The target is the PRD domain of the transcriptional regulator ManR from Bacillus subtilis.

Target sequence (residues cited without a prefix): KFLHYEVDFVTKEIKSLQKKHSLYFTDETFESLLLHTLLMVRRIKMKQPISLSPKEMAAVKKKKEYQWTFACLQRLEPVFAIRFPEEEAVYLTLHILGGKVRYPLQ

Starting antibody Fv (heavy chain H: and light chain L:, each numbered sequentially): VH: QVQLVQSGAEVKKPGSSVKVSCKASGYTFTDYSISWVRQAPGQGLEYLGYIFPGYDLTNYNEKFKGRVTITADKSTSTAYMELSSLRSEDTAVYYCARTPLNFEDEEKGNVWGQGTMVTVSS VL: DVVMTQSPLSLPVTLGQPASISCRSSQSVLFFPNNNRLNWFQQRPGQSPRRLIYKASNRDSGVPDRFSGSGSGTDFTLKISRVEAEDVGVYYCMQYRHLPETFGQGTKLEIK

Here is the predicted structure of the unmutated complex.
């Protein structure tokens, strides 16, 4: 279960991401990002972070979406009293890249 | 004008508890966190934990798990740190410090209280 | 816990001369690509600590420009270009990349 302030704060961060980068998220995508972000916070507090290969890490860190994720995490860390392992930052980025997020055509 | 004023020195016996206060003034108490750090005589600094009074959120250094409790009273703009089951090695100056809410805006604040000496002796 | 190791522990300096303090962490304090979670504090005799530098290289407001921080990852340096009498005290590095936050053991700067 998630506390009201946790849901509110992560909701605000996802909306800020959408506005800053002119992104469209369906309701389904938005709810999925919200849930996965909150679950990520829980994994970190339980000291059970995910593991990713060095190759996956290197590839994803090159994406512009990783920079977007990094900016959000700087705001989340003190509020949730956690420190994101880079694996979790990459994992959240993968949800943005591989989820049902539609990117604007360039 | 931003000030953190701590309670006075204390002498305690092993096994007892101490509660140090940190009264904030000159800023909006709920906009910043209060961190607690200690310094044993002639030694360096050691982090204990913090509170965000605006969200009533706390975090503690695991080393002190079960012995430290950090609270805040928004009506008096005062934070408290209580350390229980005191040992002689807990003898230290205890500091409170104001820190910003997020790491993106770190430039906005780092203000320390004057310190509170806690001596644990039998 | 991440161990922060400072060198030297005692640093006598002639007034007006430069000073350099090293800080090394047992684990990287970099959050890629460029966020080094490393602060420097000054504690003058009989006073509370004061933050000088945040994120390895950013001076706090009111800190003289003779203070500068540099480094990345595990190796960091605080430099004072010309030491003044008011700079006497103990200098600490602190990492906040990993919980708990941890401090170096301190470097005592003295005028010889």
């Amino acid at each position: 279960k998630f506390l009201h302030y946790e849901v509110d704060f992560v909701t605000k961060e996802i909306k800020s991401l959408q506005k800053k980068h002119s992104l469209y998220f369906t309701d389904e995508t938005f709810e999925s990002l919200l849930l996965h972000t909150l679950l990520m916070v829980r994994r970190i507090k339980m000291k059970q972070p995910i593991s990713l290969s060095p190759k996956e890490m290197a590839a994803v860190k090159k994406k512009k979406e990783y920079q977007w994720t990094f900016a959000c995490l700087q705001r989340l860390e003190p509020v949730f009293a956690i420190r994101f392992p880079e694996e979790e930052a990459v994992y959240l980025t993968l949800h943005i890249l591989g989820g049902k997020v539609r990117y604007p055509l360039q | 004008q931003v000030q953190l004023v701590q309670s006075g020195a204390e002498v305690k016996k092993p096994g007892s508890s101490v509660k140090v206060s940190c009264k904030a003034s000159g800023y909006t108490f709920t906009d910043y966190s209060i961190s607690w750090v200690r310094q044993a005589p002639g030694q360096g600094l050691e982090y204990l934990g913090y509170i965000f009074p605006g969200y009533d959120l706390t975090n503690y250094n695991e080393k002190f798990k079960g012995r430290v409790t950090i609270t805040a009273d928004k009506s008096t703009s005062t934070a408290y740190m209580e350390l229980s089951s005191l040992r002689s090695e807990d003898t230290a100056v205890y500091y409170c410090a104001r820190t910003p809410l997020n790491f993106e805006d770190e430039e906005k604040g780092n203000v320390w209280g004057q310190g509170t000496m806690v001596t644990v002796s039998s | 816990d991440v161990v922060m190791t400072q060198s030297p522990l005692s640093l006598p300096v002639t007034l007006g001369q430069p000073a350099s303090i090293s800080c090394r962490s047992s684990q990287s304090v970099l959050f890629f690509p460029n966020n080094n979670r490393l602060n420097w504090f000054q504690q003058r005799p009989g006073q509370s600590p004061r933050r000088l530098i945040y994120k390895a290289s950013n001076r706090d407001s009111g800190v003289p420009d003779r203070f500068s921080g540099s480094g990345s990852g595990t190796d960091f340096t605080l430099k004072i270009s010309r030491v003044e009498a008011e700079d006497v005290g103990v200098y600490y590095c602190m990492q906040y990349r990993h919980l708990p936050e941890t401090f170096g053991q301190g470097t005592k700067l003295e005028i010889k």

Every structure and binding effect described here was predicted by computation rather than measured.

## Mutant 1: CDR-H1 and CDR-H3

H:S33T + H:F103P increased predicted affinity. H:F103 had rested against E77, P78 and R83 and shared a backbone hydrogen bond with Q74, whereas the proline only grazed Q74. H:T33 brushed P78, where the serine had made no lasting target contact. Meanwhile, H:Y50 and H:L101 both gained packing against P78. Removing the bulky ring and stiffening the loop may have let these neighbours settle onto the target helix, although neither mutation was tested alone. This mutant became the parent.

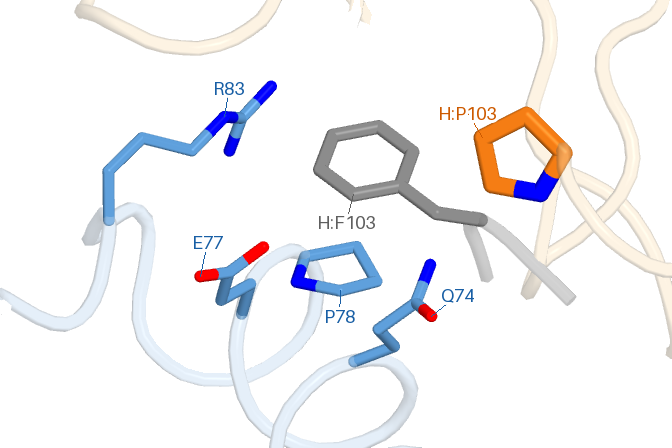
H:F103P beside Q74, E77, P78 and R83, with the old side chain in gray, the new one in orange and target residues in blue. Here and below, any dashes link polar atoms that lie close in one sampled model; the text goes by what most predictions agree on, which may be fewer bonds.

## Mutant 2: CDR-H2

With H:Y55S + H:L57A, the modelled interaction got stronger. H:Y55 had lain against Y5 and F9; the serine contacted Y5 and V79 and hydrogen-bonded to the V79 backbone. H:A57 met F80 instead of Y5 and V79. Nearby, H:F52 gained F9 and P78, while H:Y50 packed against A81 but lost its hydrogen bond to the P78 backbone. Smaller side chains plausibly let the loop fit this hydrophobic patch more closely. Both mutations were carried forward.

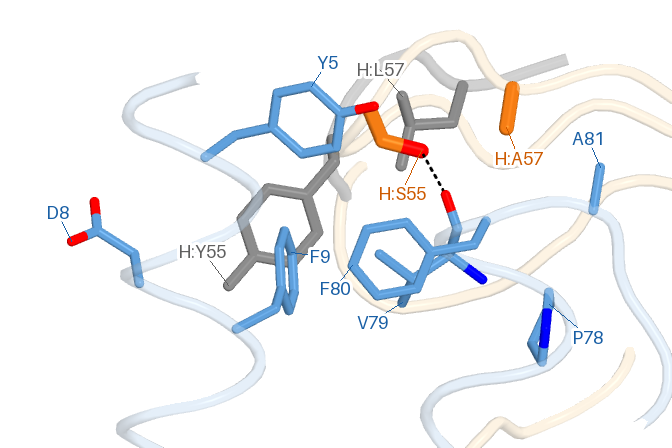
H:Y55S + H:L57A with target residues including Y5, F9, V79 and F80.

## Mutant 3: CDR-L1

L:F32Y + L:P33N was expected to reduce affinity. L:F32 had contacted K61 and Y66, with a backbone hydrogen bond to E86; the tyrosine lay against Y66, Q67 and F70 instead. L:N33 gave up the proline's packing with Q67 and F70. L:F31 also shifted from E86 toward Q74, and H:E104 gained a salt bridge with K20. These contacts did not reveal which mutation was responsible. The parent was kept.

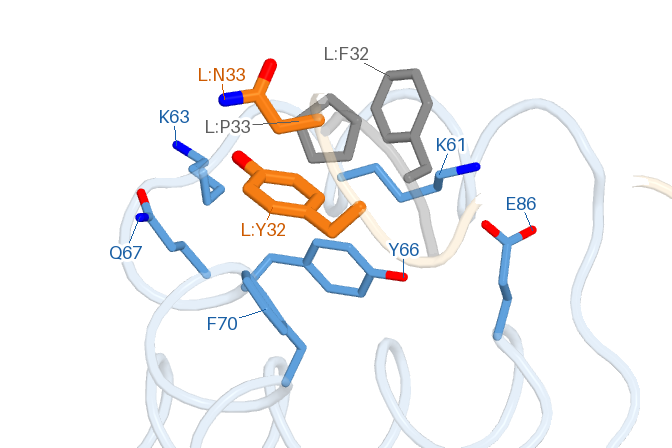
L:F32Y + L:P33N near K61, Y66, Q67, F70 and E86.

## Mutant 4: CDR-H3

Predicted affinity decreased with H:L101R + H:P103Y. H:L101 had packed against P78, but the arginine only skimmed Q74, R75 and P78. In the parent, H:P103 now lay across A71, Q74 and R75; the tyrosine engaged only Q74, through packing and a backbone hydrogen bond. The two larger side chains together may have fitted this helix less well. Neither was retained.

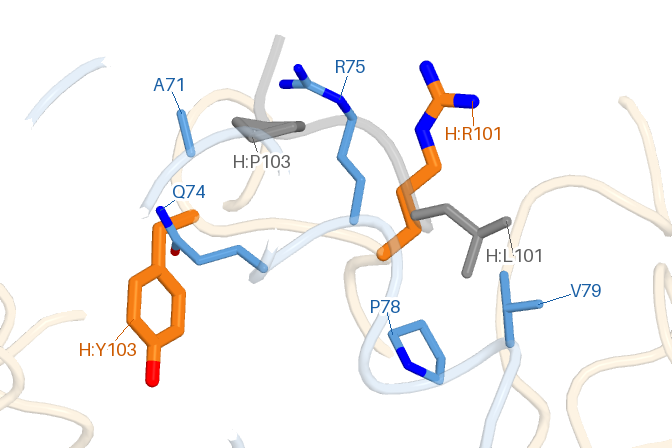
H:L101R + H:P103Y alongside A71, Q74, R75 and P78.

## Mutant 5: CDR-H2 and CDR-L3

H:G54I + L:Y96S made the modelled interaction much weaker. In the parent, H:G54 lightly touched F9 and L:Y96 made a backbone hydrogen bond to R83. The mutant could not be placed reliably on the target, so its contacts offered no explanation. Replacing glycine can restrict a loop, and removing tyrosine can deprive one of support, but both ideas remained conjecture. The parent stood.

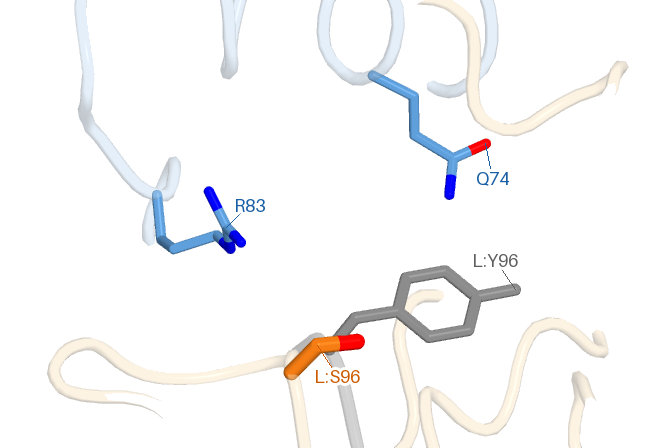
L:Y96S shown with Q74 and R83.

## Mutant 6: CDR-H3 and CDR-L1

For H:P103W + L:F31E, predicted affinity fell sharply. The tryptophan packed and hydrogen-bonded at Q74 but lacked the proline's contacts with A71 and R75. L:F31 had lain against F70, E86 and A89; the glutamate kept only F70 and added a hydrogen bond to Q74. A carboxylate probably suited this partly nonpolar site near acidic E86 poorly, though the tryptophan may have shared the blame. Both mutations were dropped.

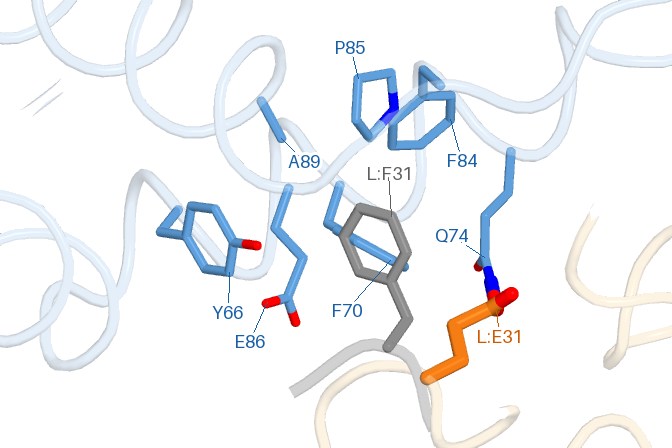
L:F31E among F70, Q74, E86 and A89.

## Mutant 7: CDR-H3

H:L101R + H:P103N left predicted affinity about the same. The packing of the leucine and proline gave way to backbone hydrogen bonds from both new residues to Q74, and the arginine came close to the like-charged R83. This mutant differed from mutant 4 only at H:103, so asparagine was preferable to tyrosine alongside H:R101. Perhaps the smaller residue allowed polar contacts to offset the lost packing. The parent was unchanged.

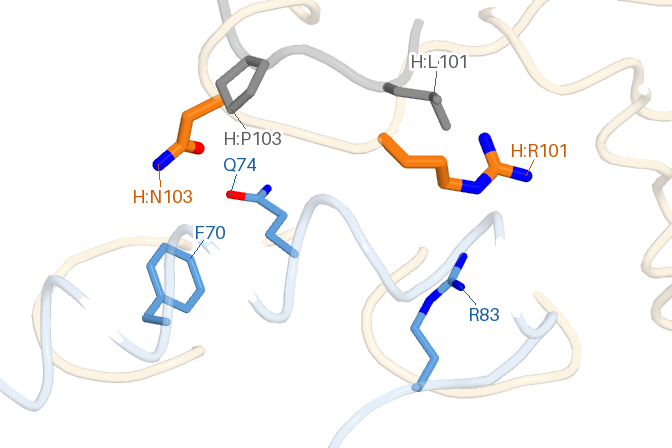
H:L101R + H:P103N near F70, Q74 and R83, with the parent superimposed on the new pose.

## Mutant 8: CDR-H2

H:G54Y + H:A57D was expected to reduce affinity greatly. The tyrosine packed against Y5 and F9, where glycine had hardly reached F9. The aspartate kept the F80 contact, hydrogen-bonded to Y5 and formed a salt bridge with K45. However, H:F52 lost P78, and H:S55 lost both its packing and its hydrogen bond at V79. The new contacts apparently came at the cost of the loop's fit. As in mutant 5, a large loss accompanied replacement of H:G54, though again with a second mutation present. The pair was discarded.

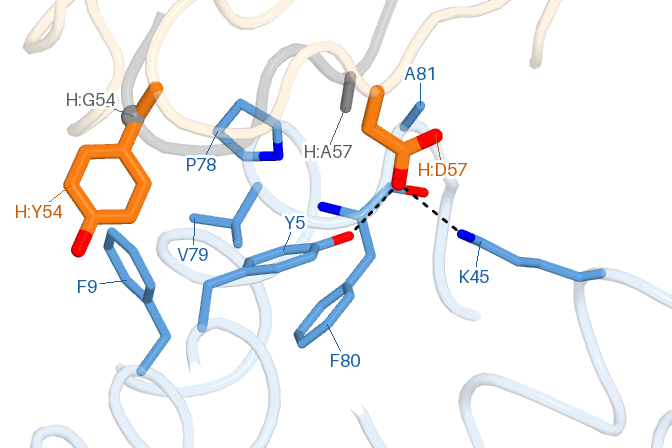
H:G54Y + H:A57D with Y5, F9, K45, V79 and F80.

## Mutant 9: CDR-H2 and CDR-L1

The modelled interaction held roughly steady with H:Y50F + L:F32R. Without its hydroxyl, the ring at H:50 kept A81 but lost P78. L:R32 exchanged the contacts with K61, Y66 and E86 for glancing ones with Q67, F70, A71 and Q74. Elsewhere, H:E62 gained a salt bridge with K47. The contacts did not clearly explain why the losses cost so little, and the parent remained in place.

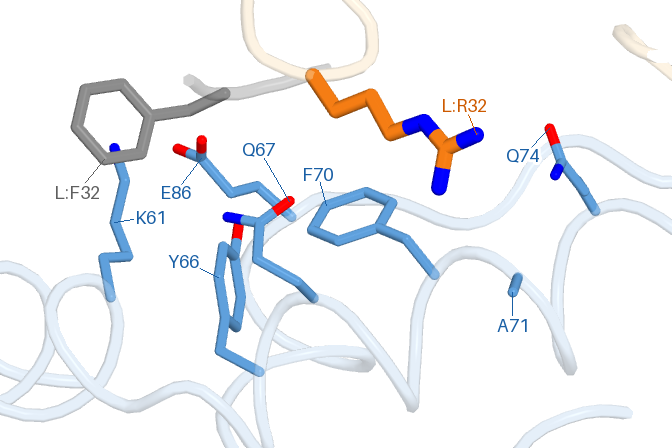
L:F32R with surrounding target residues, including K61, Y66, F70 and E86.

## Mutant 10: CDR-H3 and CDR-L1

H:P103Y + L:F32H had little effect on predicted affinity. The tyrosine again narrowed the proline's contacts to Q74, with a backbone hydrogen bond. The histidine lay against Q67 and F70 rather than K61, Y66 and E86. Together with mutant 9, this suggested that L:32 could accept varied chemistry. It also suggested that the decrease in mutant 4 depended on what accompanied H:P103Y. Neither mutation was adopted.

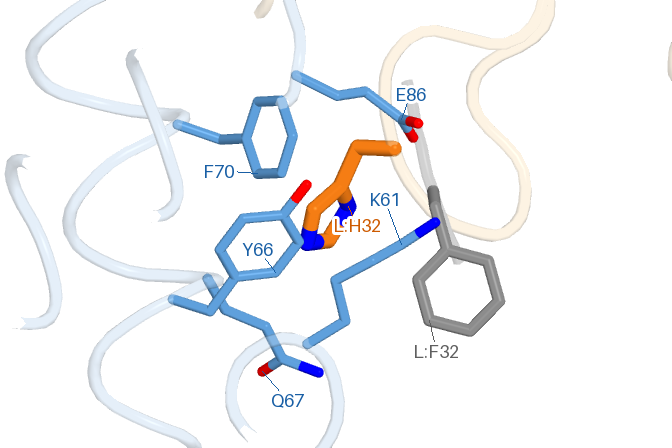
L:F32H beside K61, Y66, Q67, F70 and E86.

## Mutant 11: CDR-H3 and CDR-L1

With H:N102H + L:F31V, the modelled interaction became far weaker. The histidine contacted R75 as the asparagine had. The valine still reached F70 but no longer E86 or A89, while L:N35 lost F70 and H:F52 lost F9. Like mutant 6, this pointed to a preference for a broad aromatic ring at L:31, without isolating that position. The parent was retained.

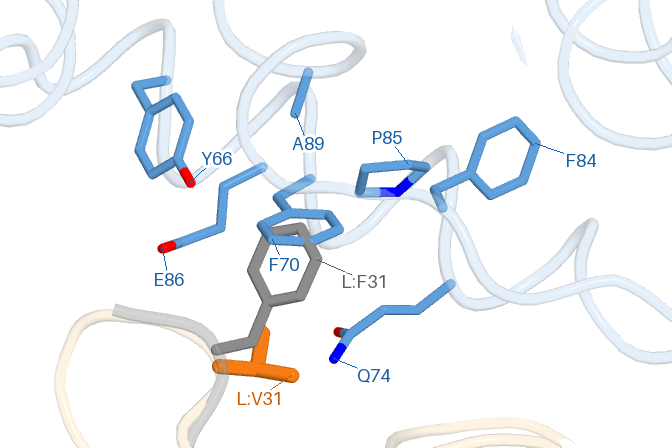
L:F31V shown with F70, E86, A89 and neighbouring target residues.

## Mutant 12: CDR-H2 and CDR-L1

H:N59M + L:P33V was expected to enhance affinity. The methionine, like the asparagine before it, only brushed A81. The valine made no lasting target contact, whereas the proline had rested on Q67 and F70. The mutated residues' own contacts therefore did not explain the gain. L:F32 did acquire packing with A89, so replacing the proline may have helped by reshaping the loop. This mutant became the new parent.

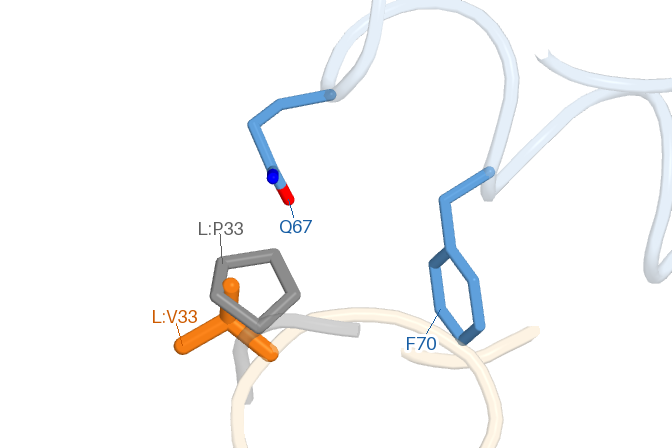
L:P33V next to Q67 and F70.

## Mutant 13: CDR-H2 and CDR-L1

Predicted affinity was essentially unchanged by H:S55A + L:F31Y. The alanine touched Y5 and F9 but lost the serine's packing and hydrogen bond at V79, while H:Y50 regained its bond to the P78 backbone. L:F31 had contacted only F70 in this parent; the tyrosine packed against F70 and Q74 and hydrogen-bonded to their backbones. Gains and losses may have balanced, and the parent was kept.

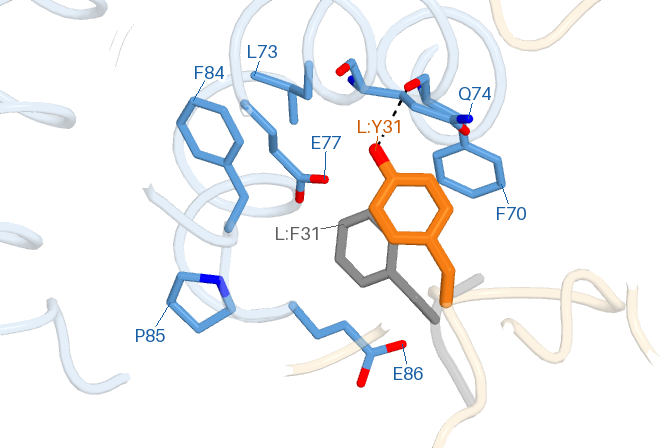
L:F31Y near F70, L73, Q74 and E77.

## Mutant 14: CDR-H2 and CDR-L1

H:Y50Q + L:F31Y brought a large decrease in predicted affinity. H:Y50 had packed against A81, but the glutamine merely grazed R83. L:Y31 now spread from F70 to F84, P85 and E86, hydrogen-bonding to the F84 backbone. In the heavy chain, H:F52 lost F9, H:L101 lost P78 and H:P103 lost A71. Since L:F31Y had been tolerated in mutant 13 and H:Y50F in mutant 9, losing the aromatic ring at H:50 was the likelier cause. The mutations were not kept.

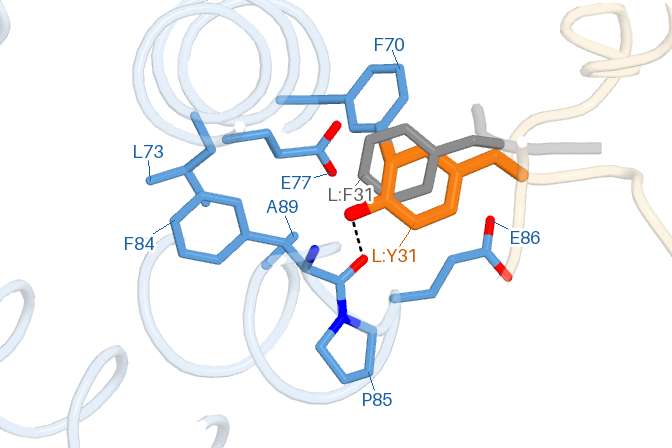
L:F31Y beside F70, F84, P85 and E86.

## What the predictions favor

The best design was mutant 12, carrying H:S33T + H:Y55S + H:L57A + H:N59M + H:F103P + L:P33V. Its predicted affinity was far higher than that of the start, and its interface was modelled with confidence.

Final sequence: VH: QVQLVQSGAEVKKPGSSVKVSCKASGYTFTDYTISWVRQAPGQGLEYLGYIFPGSDATMYNEKFKGRVTITADKSTSTAYMELSSLRSEDTAVYYCARTPLNPEDEEKGNVWGQGTMVTVSS VL: DVVMTQSPLSLPVTLGQPASISCRSSQSVLFFVNNNRLNWFQQRPGQSPRRLIYKASNRDSGVPDRFSGSGSGTDFTLKISRVEAEDVGVYYCMQYRHLPETFGQGTKLEIK

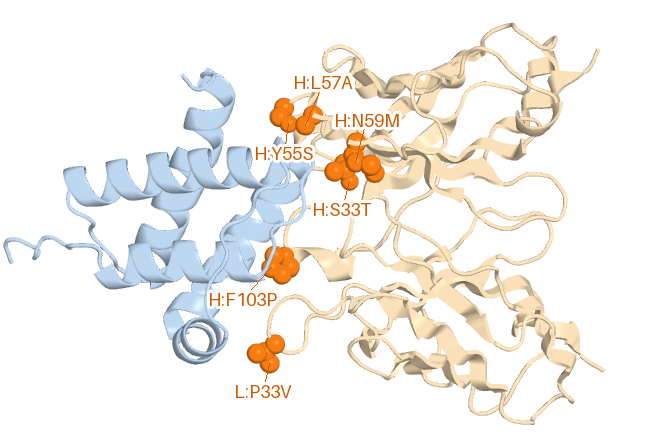
The whole final complex, with the target in pale blue, the binder in pale orange and side chains that differ from the start as orange spheres.

The predictions favored a binder that covered the helix end from P78 to F80, together with nearby Y5, F9 and A81. Aromatic rings at H:50 and H:52 and leucine at H:101 supplied the packing, alongside small residues at H:55 and H:57. H:N102 and a compact H:P103 followed the helix along A71, Q74 and R75.

In the light chain, the models favored an aromatic L:31 against F70, with more freedom at L:32. L:R37 and L:E101 paired with the opposite charges of E77 and R83, L:L99 packed against I82 and R83, and L:Y96 and L:R97 hydrogen-bonded to R83 and F84. None of these latter positions was tested alone.

The changes to avoid, all inferred from paired mutations, were bulk in place of H:G54, loss of the ring at H:50, and an acidic or short side chain at L:31. New hydrogen bonds and salt bridges did not by themselves raise predicted affinity; their value seemed to depend on how well the surrounding loop still fitted.